# Side-chain swaps in an antibody Fv against a winged helix-turn-helix protein

The target is a winged helix-turn-helix domain-containing protein from Prevotellaceae.

Target sequence: MTLEEKAGTLAGKVWEFLNAAGAANEKEIMKGIKVRRSTEFYLAIGWLLREGKLNIAGKDDNLTFSLK

Starting Fv, with VH and VL each numbered sequentially: VH: EVQLVQSGAEVKKPGASVKVSCKASGYDFTKYLMHWVRQAPGQGLEWIGGILASFDLAIYRRKFQGRVTMTADTSTSTVYMELSSLRSEDTAVYYCARQLKSYFDYWGQGTLVTVSS VL: DVQVTQSPSSLSASVGDRVTITCRSSQSLDDEIPNLYFSWYLHKPGKAPQLLIYEVSKRASGVPDRFSGSGSGTDFTLTISSLQPEDFATYYCMQFNFDSTTFGQGTKVEIK

The predicted pose of the binder on its target:
Amino acid sequence: MTLEEKAGTLAGKVWEFLNAAGAANEKEIMKGIKVRRSTEFYLAIGWLLREGKLNIAGKDDNLTFSLK
Amino acid sequence: EVQLVQSGAEVKKPGASVKVSCKASGYDFTKYLMHWVRQAPGQGLEWIGGILASFDLAIYRRKFQGRVTMTADTSTSTVYMELSSLRSEDTAVYYCARQLKSYFDYWGQGTLVTVSS
Amino acid sequence: DVQVTQSPSSLSASVGDRVTITCRSSQSLDDEIPNLYFSWYLHKPGKAPQLLIYEVSKRASGVPDRFSGSGSGTDFTLTISSLQPEDFATYYCMQFNFDSTTFGQGTKVEIK
Repeated sequence: MTLEEKAGTLAGKVWEFLNAAGAANEKEIMKGIKVRRSTEFYLAIGWLLREGKLNIAGKDDNLTFSLK
Repeated sequence: EVQLVQSGAEVKKPGASVKVSCKASGYDFTKYLMHWVRQAPGQGLEWIGGILASFDLAIYRRKFQGRVTMTADTSTSTVYMELSSLRSEDTAVYYCARQLKSYFDYWGQGTLVTVSS
Repeated sequence: DVQVTQSPSSLSASVGDRVTITCRSSQSLDDEIPNLYFSWYLHKPGKAPQLLIYEVSKRASGVPDRFSGSGSGTDFTLTISSLQPEDFATYYCMQFNFDSTTFGQGTKVEIK
């Protein structure tokens, strides 16, 4: 699996999770989509940010993510 | 149309367990969190937790951690909430509610659980 | 844990009165994203709670326009611009949090 394919797949899972959960932080999303590495999580976040699909609230390391 | 239909009233003794069901129809319930909220006599609404079947994920309010279990049966489109080690203060009407985004748009009719010695 | 304080606990008013109910959250939501996690519910004895207002200020389907919501930061308000006989109920605000969703204590609205 290429890095691009992995990032896209993870982005899809994050989107589906937030669509169902409304809003969640990094730890909660990672638990829900069963991802163990924050680097993989942020690949997905970067993808969704590029597409303009996320709202982000909070400061520094206390970020909450939701869908636009 | 979305409908949430709950199981009937229950009477239990202290120390027992109760399992309340919530049958969903009119949508794919596995794609939405289903929450449980209760109201004890003379009290306000209290959130208990929720379950998201498609991610095999249950979340519980810390107060109930260790006493509550939420499960789903996708073949019957039914969510269950089991509360163990019942006490008299667990006497309440228990509601299931569907989450949409960050709010609860559809609610079940409620299930009275009475815990009496 | 987040706490939500609702006031008043009860009120009596006449048909046609303007009614205001407030909720205050113990945790400020940041101003970079609107306070989308705040909603209001109506609850009558023997019935399920009913969604009135979502995302602070949006009316749910079928909710009359006499109901409005406002607020930001820690302070949120439900307003009934002209109280009707059918508005006799208990009202709850809710703050959504993934693992700690919290309702206000409730406001019982009684018609004089």

Nothing here is measured in a laboratory: the structures are computed, and each effect is judged from the predicted interface.

## VH L52I and VL I33V

The first candidate combines VH L52I with VL I33V and is predicted to bind far worse than the starting design, which remains the baseline. In that design, VH L52 in CDR-H2 rests against F17 and A20 on a target helix, while VL I33 in CDR-L1 meets A57 on a target strand.

Isoleucine moves the branch of leucine closer to the backbone, and valine is one carbon shorter than isoleucine, so either swap could loosen a close hydrophobic fit. The candidate has no reliable modelled placement, and the two effects cannot be separated.

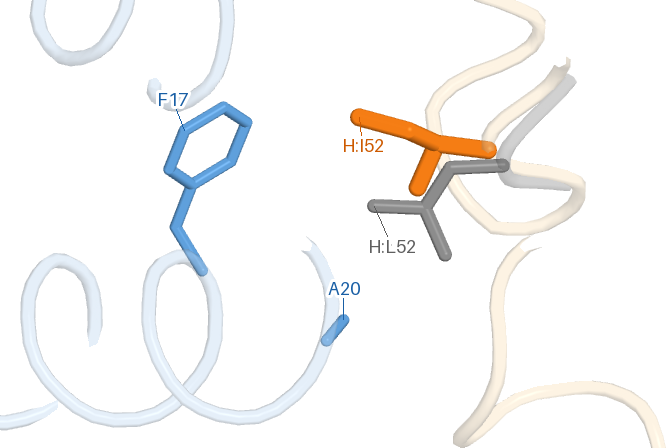
VH L52I is laid onto the baseline pose, with the old side chain in gray, the new one in orange and target F17 and A20 in blue. Dashes in these pictures mark polar contacts in a single prediction; the text follows the consensus of the predictions, so the two can differ.

## VH S102Y

VH S102Y is predicted to be tolerated, faring about the same as the baseline. The CDR-H3 serine makes no consistent contact, whereas tyrosine reaches target loop residues G22 and A23 and both touches and hydrogen-bonds to target S66. Meanwhile, VL Y37 loses its own hydrogen bond to S66. One tyrosine appears to take over from another, which may explain why the added contact brings no net gain. The baseline keeps its serine.

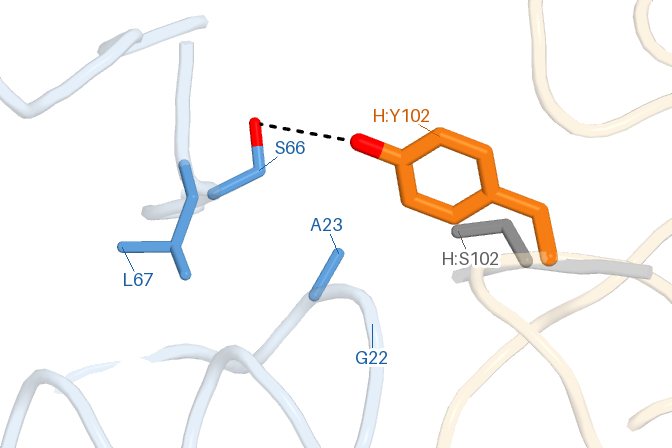
VH S102Y is shown with target G22, A23, S66 and L67.

## VL D30I/Y37R

With VL D30I/Y37R, the Fv underperforms the baseline in silico, and neither swap is kept. Both sit in CDR-L1, where D30 only grazes target K59, while Y37 lies against target A23 and hydrogen-bonds to target S66.

Arginine puts a flexible, charged chain where a flat ring covered a small nonpolar residue, and isoleucine removes a charge at the edge of the site. Losing the ring seems the likelier cost, but the new contacts are too uncertain to confirm this.

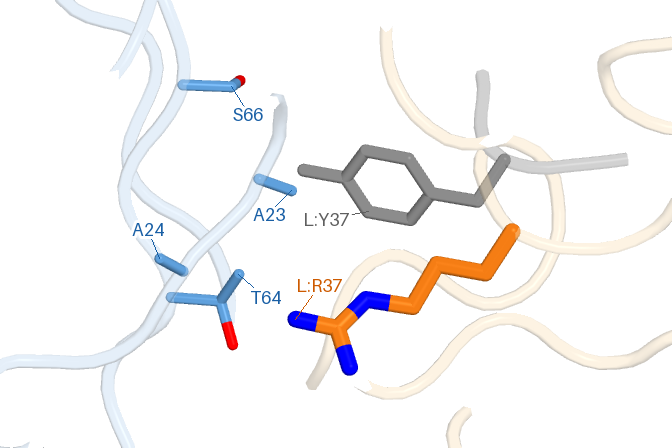
VL Y37R appears beside target A23, A24, T64 and S66.

## VH K101I

The single swap VH K101I is predicted to be damaging, so the baseline stands. This CDR-H3 lysine merely brushes target A21 and G22, and the isoleucine candidate cannot be placed with confidence. The contacts therefore do not explain the loss. One possibility is that a hydrophobic, beta-branched residue suits the loop's shape or exposure less well than lysine does.

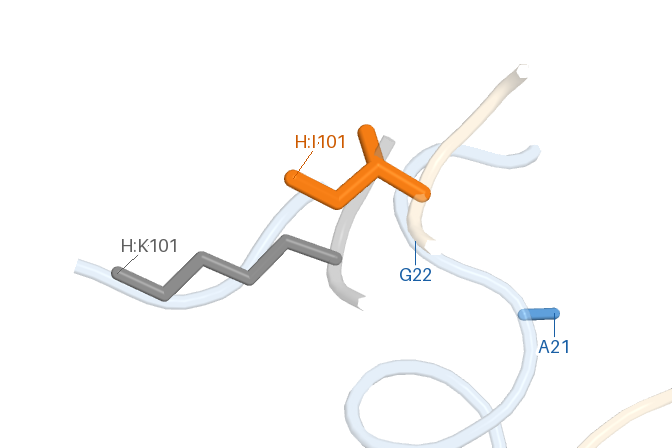
VH K101I is drawn with target A21 and G22.

## VH L33Y/F55Y

The candidate carrying VH L33Y/F55Y is predicted to bind worse and is set aside. In the baseline, VH L33 in CDR-H1 touches target A21. VH F55 in CDR-H2 nestles against the target's helical residues E16, F17 and I33, and its backbone hydrogen-bonds to target K34.

Each tyrosine brings a hydroxyl that needs room and a polar partner, which these largely nonpolar contacts may not offer. With no trustworthy model of the new complex, either swap could be responsible.

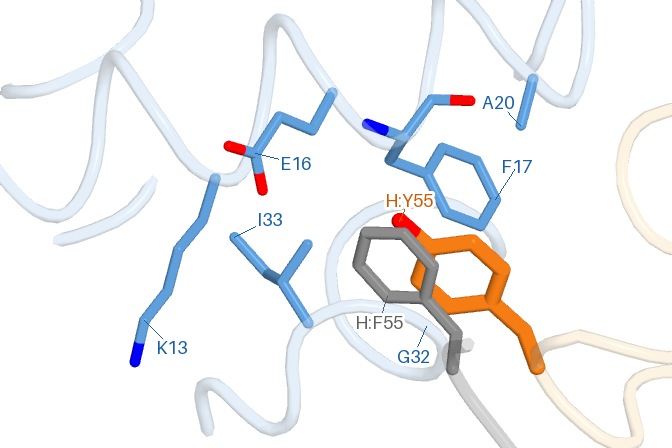
VH F55Y is shown among target K13, E16, F17, A20, G32 and I33.

## VH L33I/F55I and VL Y37F

Together, VH L33I/F55I and VL Y37F are predicted to be severely damaging, and the baseline is unchanged. The swaps alter the side chain facing target A21, remove the aromatic ring beside target F17, and delete the hydroxyl that bonds to target S66.

All the new residues are hydrophobic, which suggests that hydrophobicity alone does not satisfy this surface. Which change matters most is unknown, as no clear binding mode emerges.

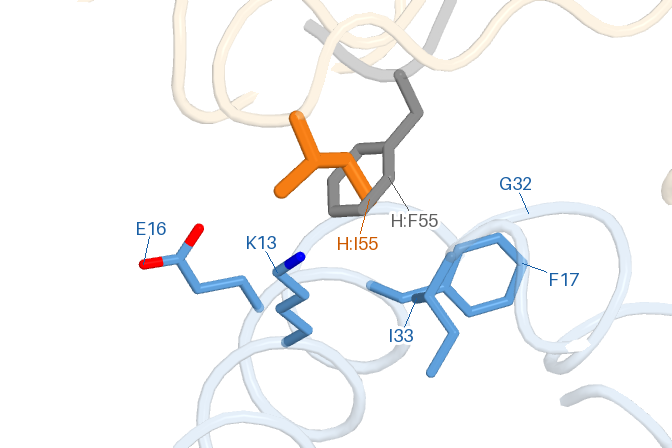
VH F55I is drawn with target K13, E16, F17, G32 and I33.

## VL P34L/F98L

VL P34L/F98L outperforms the starting design in silico and becomes the baseline. VL P34 has no stable contact, but leucine at this CDR-L1 position reaches the target strand residues A57 and T64. Its neighbors gain too: VL D31 now meets target A57 and hydrogen-bonds to the backbone of target G58, and VL Y37 adds a contact with target T64.

In CDR-L3, VL L98 keeps the phenylalanine's contacts with target F17, A21 and E28, giving up only A24. A plausible reading is that CDR-L1 settles more closely onto the strands while the smaller residue still serves against the helices. Since the swaps arrive together, the credit belongs to the pair.

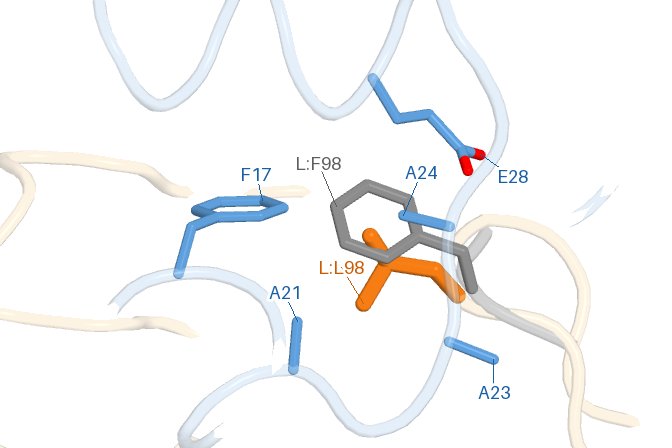
VL F98L appears with target F17, A21, A23, A24 and E28.

## VH K31W and VL L34S/D99R

Adding VH K31W and VL L34S/D99R gives a candidate that is predicted to bind much worse, and none of the swaps is retained. Tryptophan adds bulk in CDR-H1, where lysine only skims target A20. Serine removes the leucine side chain that covers target A57 and T64.

Arginine replaces an aspartate close to the negatively charged target E28, which looks favorable on charge alone. It may be too long for the space, or the other swaps may mask a benefit. The modelled complex is too uncertain to decide.

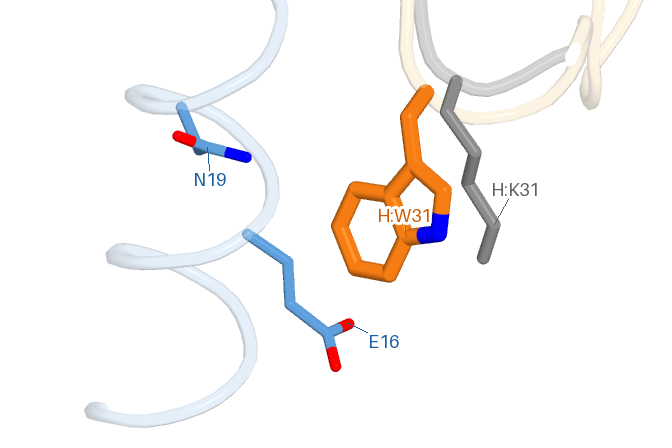
VH K31W is laid onto the baseline pose near target E16 and N19.

## VH F55W

On its own, VH F55W underperforms by a wide margin in silico, so phenylalanine stays. In the current baseline, its ring lies against target E16 and F17 and its backbone bonds to target K34. The tryptophan candidate finds no dependable placement.

This loss can be assigned to a single position, and it indicates that being aromatic is not enough there. The larger indole probably cannot fit against the helix while leaving the binder's backbone in place.

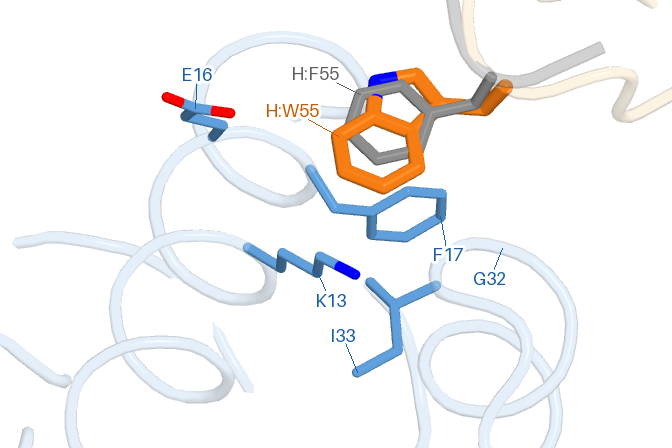
VH F55W is shown beside target K13, E16, F17, G32 and I33.

## VH K31Y/F55Y and VL L29I

The combination of VH K31Y/F55Y and VL L29I is predicted to be highly damaging and is not carried forward. VH K31 has only a glancing contact with target A20, and VL L29 has no lasting contact, leaving VH F55 as the one firmly engaged residue changed.

Both candidates containing VH F55Y lose ground, consistent with a poorly accommodated hydroxyl near target E16 and F17. However, neither isolates the swap or yields a reliable complex, and effects on loop shape remain possible.

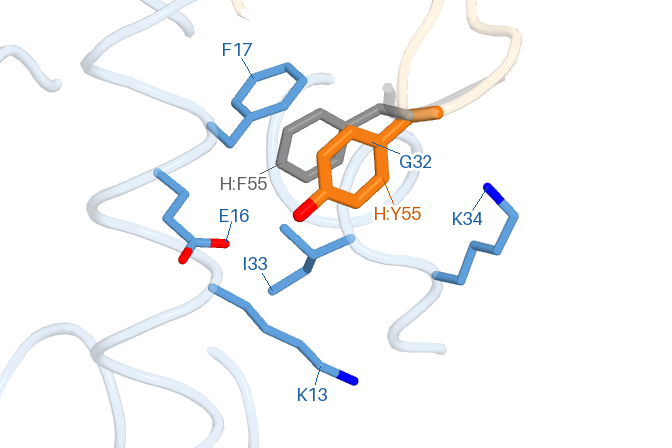
VH F55Y is overlaid on the baseline pose with target K13, E16, F17, G32, I33 and K34.

## VH F55L and VL I33H

Pairing VH F55L with VL I33H produces an Fv that is predicted to bind far worse, and the baseline holds. Leucine lacks the broad, flat face that phenylalanine offers to target E16 and F17. Histidine brings a polar ring to the spot where VL I33 contacts target N55 and A57. The fit may thus suffer on both the helix and the strand, although the candidate's own contacts are unresolved.

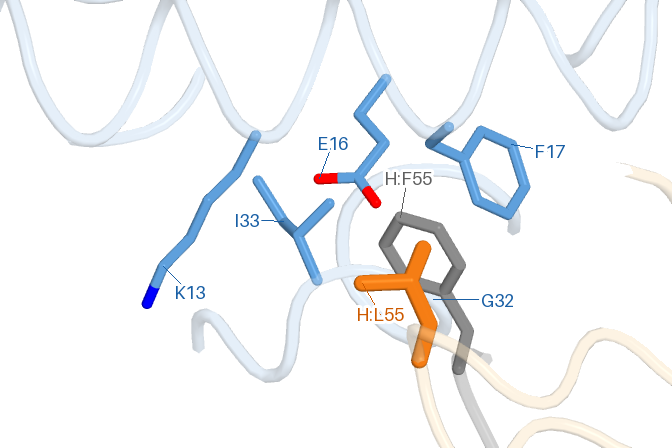
VH F55L appears among target K13, E16, F17, G32 and I33.

## VL D99S

VL D99S is predicted to be advantageous, and this candidate becomes the baseline. The CDR-L3 aspartate holds a negative charge close to that of target E28. Serine is small and neutral, and it hydrogen-bonds to E28 through both its side chain and its backbone.

Turning a repulsion into hydrogen bonding is the likely source of the gain. The swap comes out ahead even though VL D31 loses its bond to the backbone of target G58.

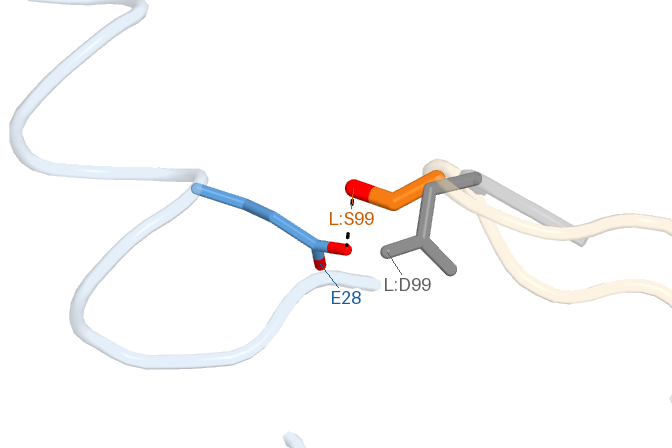
VL D99S is drawn with target E28.

## VH L33F/S102Y and VL S99T

With VH L33F/S102Y and VL S99T, the Fv is predicted to bind better, and all three swaps enter the baseline. VH F33 spans target A20 and A21, where leucine reaches only A21. VH Y102 covers target G22 and A23, which serine does not engage. VL T99 lacks the serine's backbone bond to target E28 but keeps a side-chain bond and also rests against that residue. Elsewhere, VH L57 loses contact with target G32.

Alanine and glycine leave room for a ring to approach closely, which may favor the two aromatic residues. No swap can be credited individually, and VH S102Y alone makes no clear difference in the starting design.

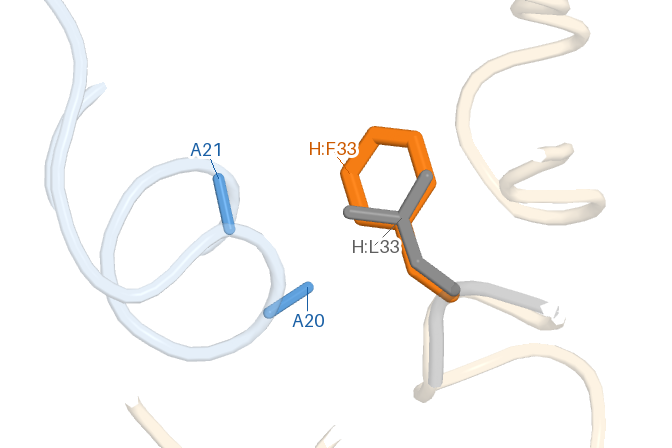
VH L33F is shown with target A20 and A21.

## VH F55E/K101V/Y102L

The triple swap VH F55E/K101V/Y102L underperforms heavily in silico and is discarded. Glutamate removes the ring beside target F17 and would put a negative charge near target E16. Leucine replaces the ring over target G22 and A23. Valine, like the earlier isoleucine, puts a beta-branched residue in place of the lightly engaged VH K101. Each is a plausible liability, but the candidate gives no credible binding geometry to inspect.

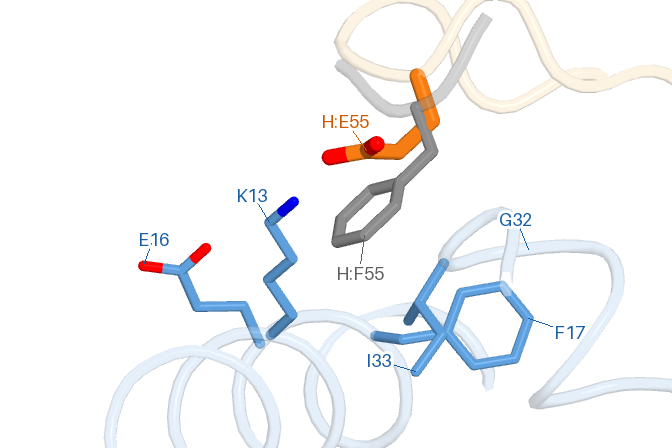
VH F55E is laid onto the baseline pose among target K13, E16, F17, G32 and I33.

## VH F55N/Q99V

VH F55N/Q99V is predicted to bind much worse, leaving the baseline as it is. Asparagine hydrogen-bonds to the backbone of target G32, but the phenylalanine's contacts with target E16, F17 and K34 are gone. In CDR-H3, valine cannot reproduce the bond from VH Q99 to the backbone of target A21 and scarcely reaches A20 and A21.

Other contacts appear: VH F33 meets target F17 and forms a backbone-to-backbone hydrogen bond with target A20, and VH Y102 bonds to target S66. These additions apparently do not compensate for the lost ring and glutamine bond.

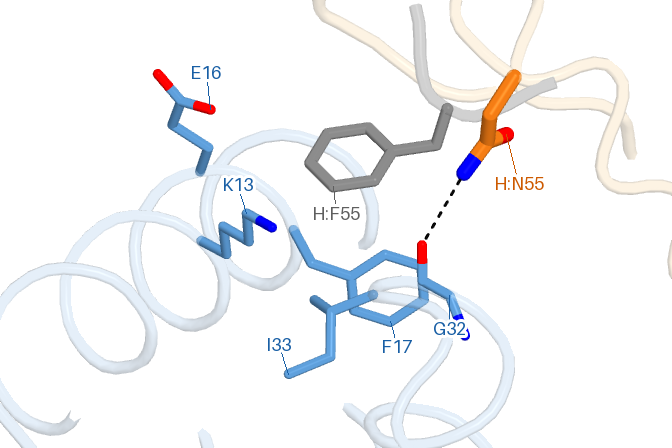
VH F55N is drawn beside target K13, E16, F17, G32 and I33.

## The resulting design

The best design overall carries VH L33F/S102Y and VL P34L/F98L/D99T relative to the starting Fv, and it is predicted to bind far better, with a confidently modelled interface.

Final Fv: VH: EVQLVQSGAEVKKPGASVKVSCKASGYDFTKYFMHWVRQAPGQGLEWIGGILASFDLAIYRRKFQGRVTMTADTSTSTVYMELSSLRSEDTAVYYCARQLKYYFDYWGQGTLVTVSS VL: DVQVTQSPSSLSASVGDRVTITCRSSQSLDDEILNLYFSWYLHKPGKAPQLLIYEVSKRASGVPDRFSGSGSGTDFTLTISSLQPEDFATYYCMQFNLTSTTFGQGTKVEIK

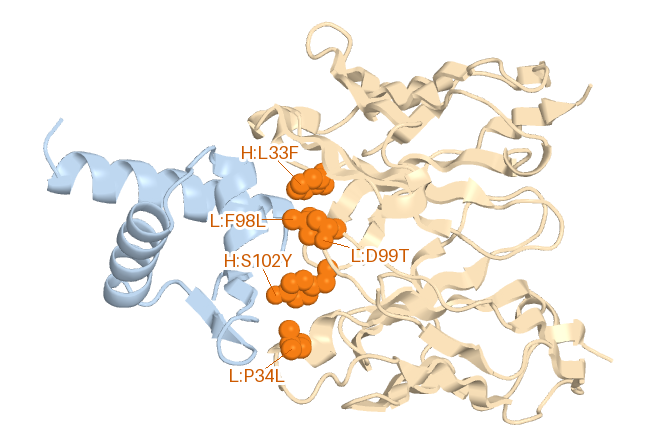
The whole final complex is shown with the target in pale blue, the binder in pale orange and the side chains that differ from the start as orange spheres.

## What the target wants from a binder

The predictions favor closely fitted hydrophobic side chains on the helical surface around target F17, A20 and A21. VH F33, L52, F55 and L57 supply them, together with VL L98. Phenylalanine is the preferred residue at VH 55: every candidate with a larger, aliphatic, polar or charged replacement fares worse, although only tryptophan is tested alone.

Around the adjoining target loop, the favored design has VH Q99 bonding to the backbone of A21, VH Y102 covering G22 and A23, and VL Y37 spanning A23 and the strand residue T64. On the target strands, it places the aliphatic VL I33 and L34 against A57, supported by VL D31. Opposite target E28, the predictions favor a small, neutral hydrogen-bond donor at VL 99, either serine or threonine.

The clearest things to avoid are aspartate at VL 99, tryptophan at VH 55 and isoleucine in place of VH K101. Combined swaps also argue for caution in replacing VH L52, VH Q99, VL I33 or VL Y37. Even chemically conservative swaps can be predicted to cost a great deal, so shape appears to matter here as well as chemical class.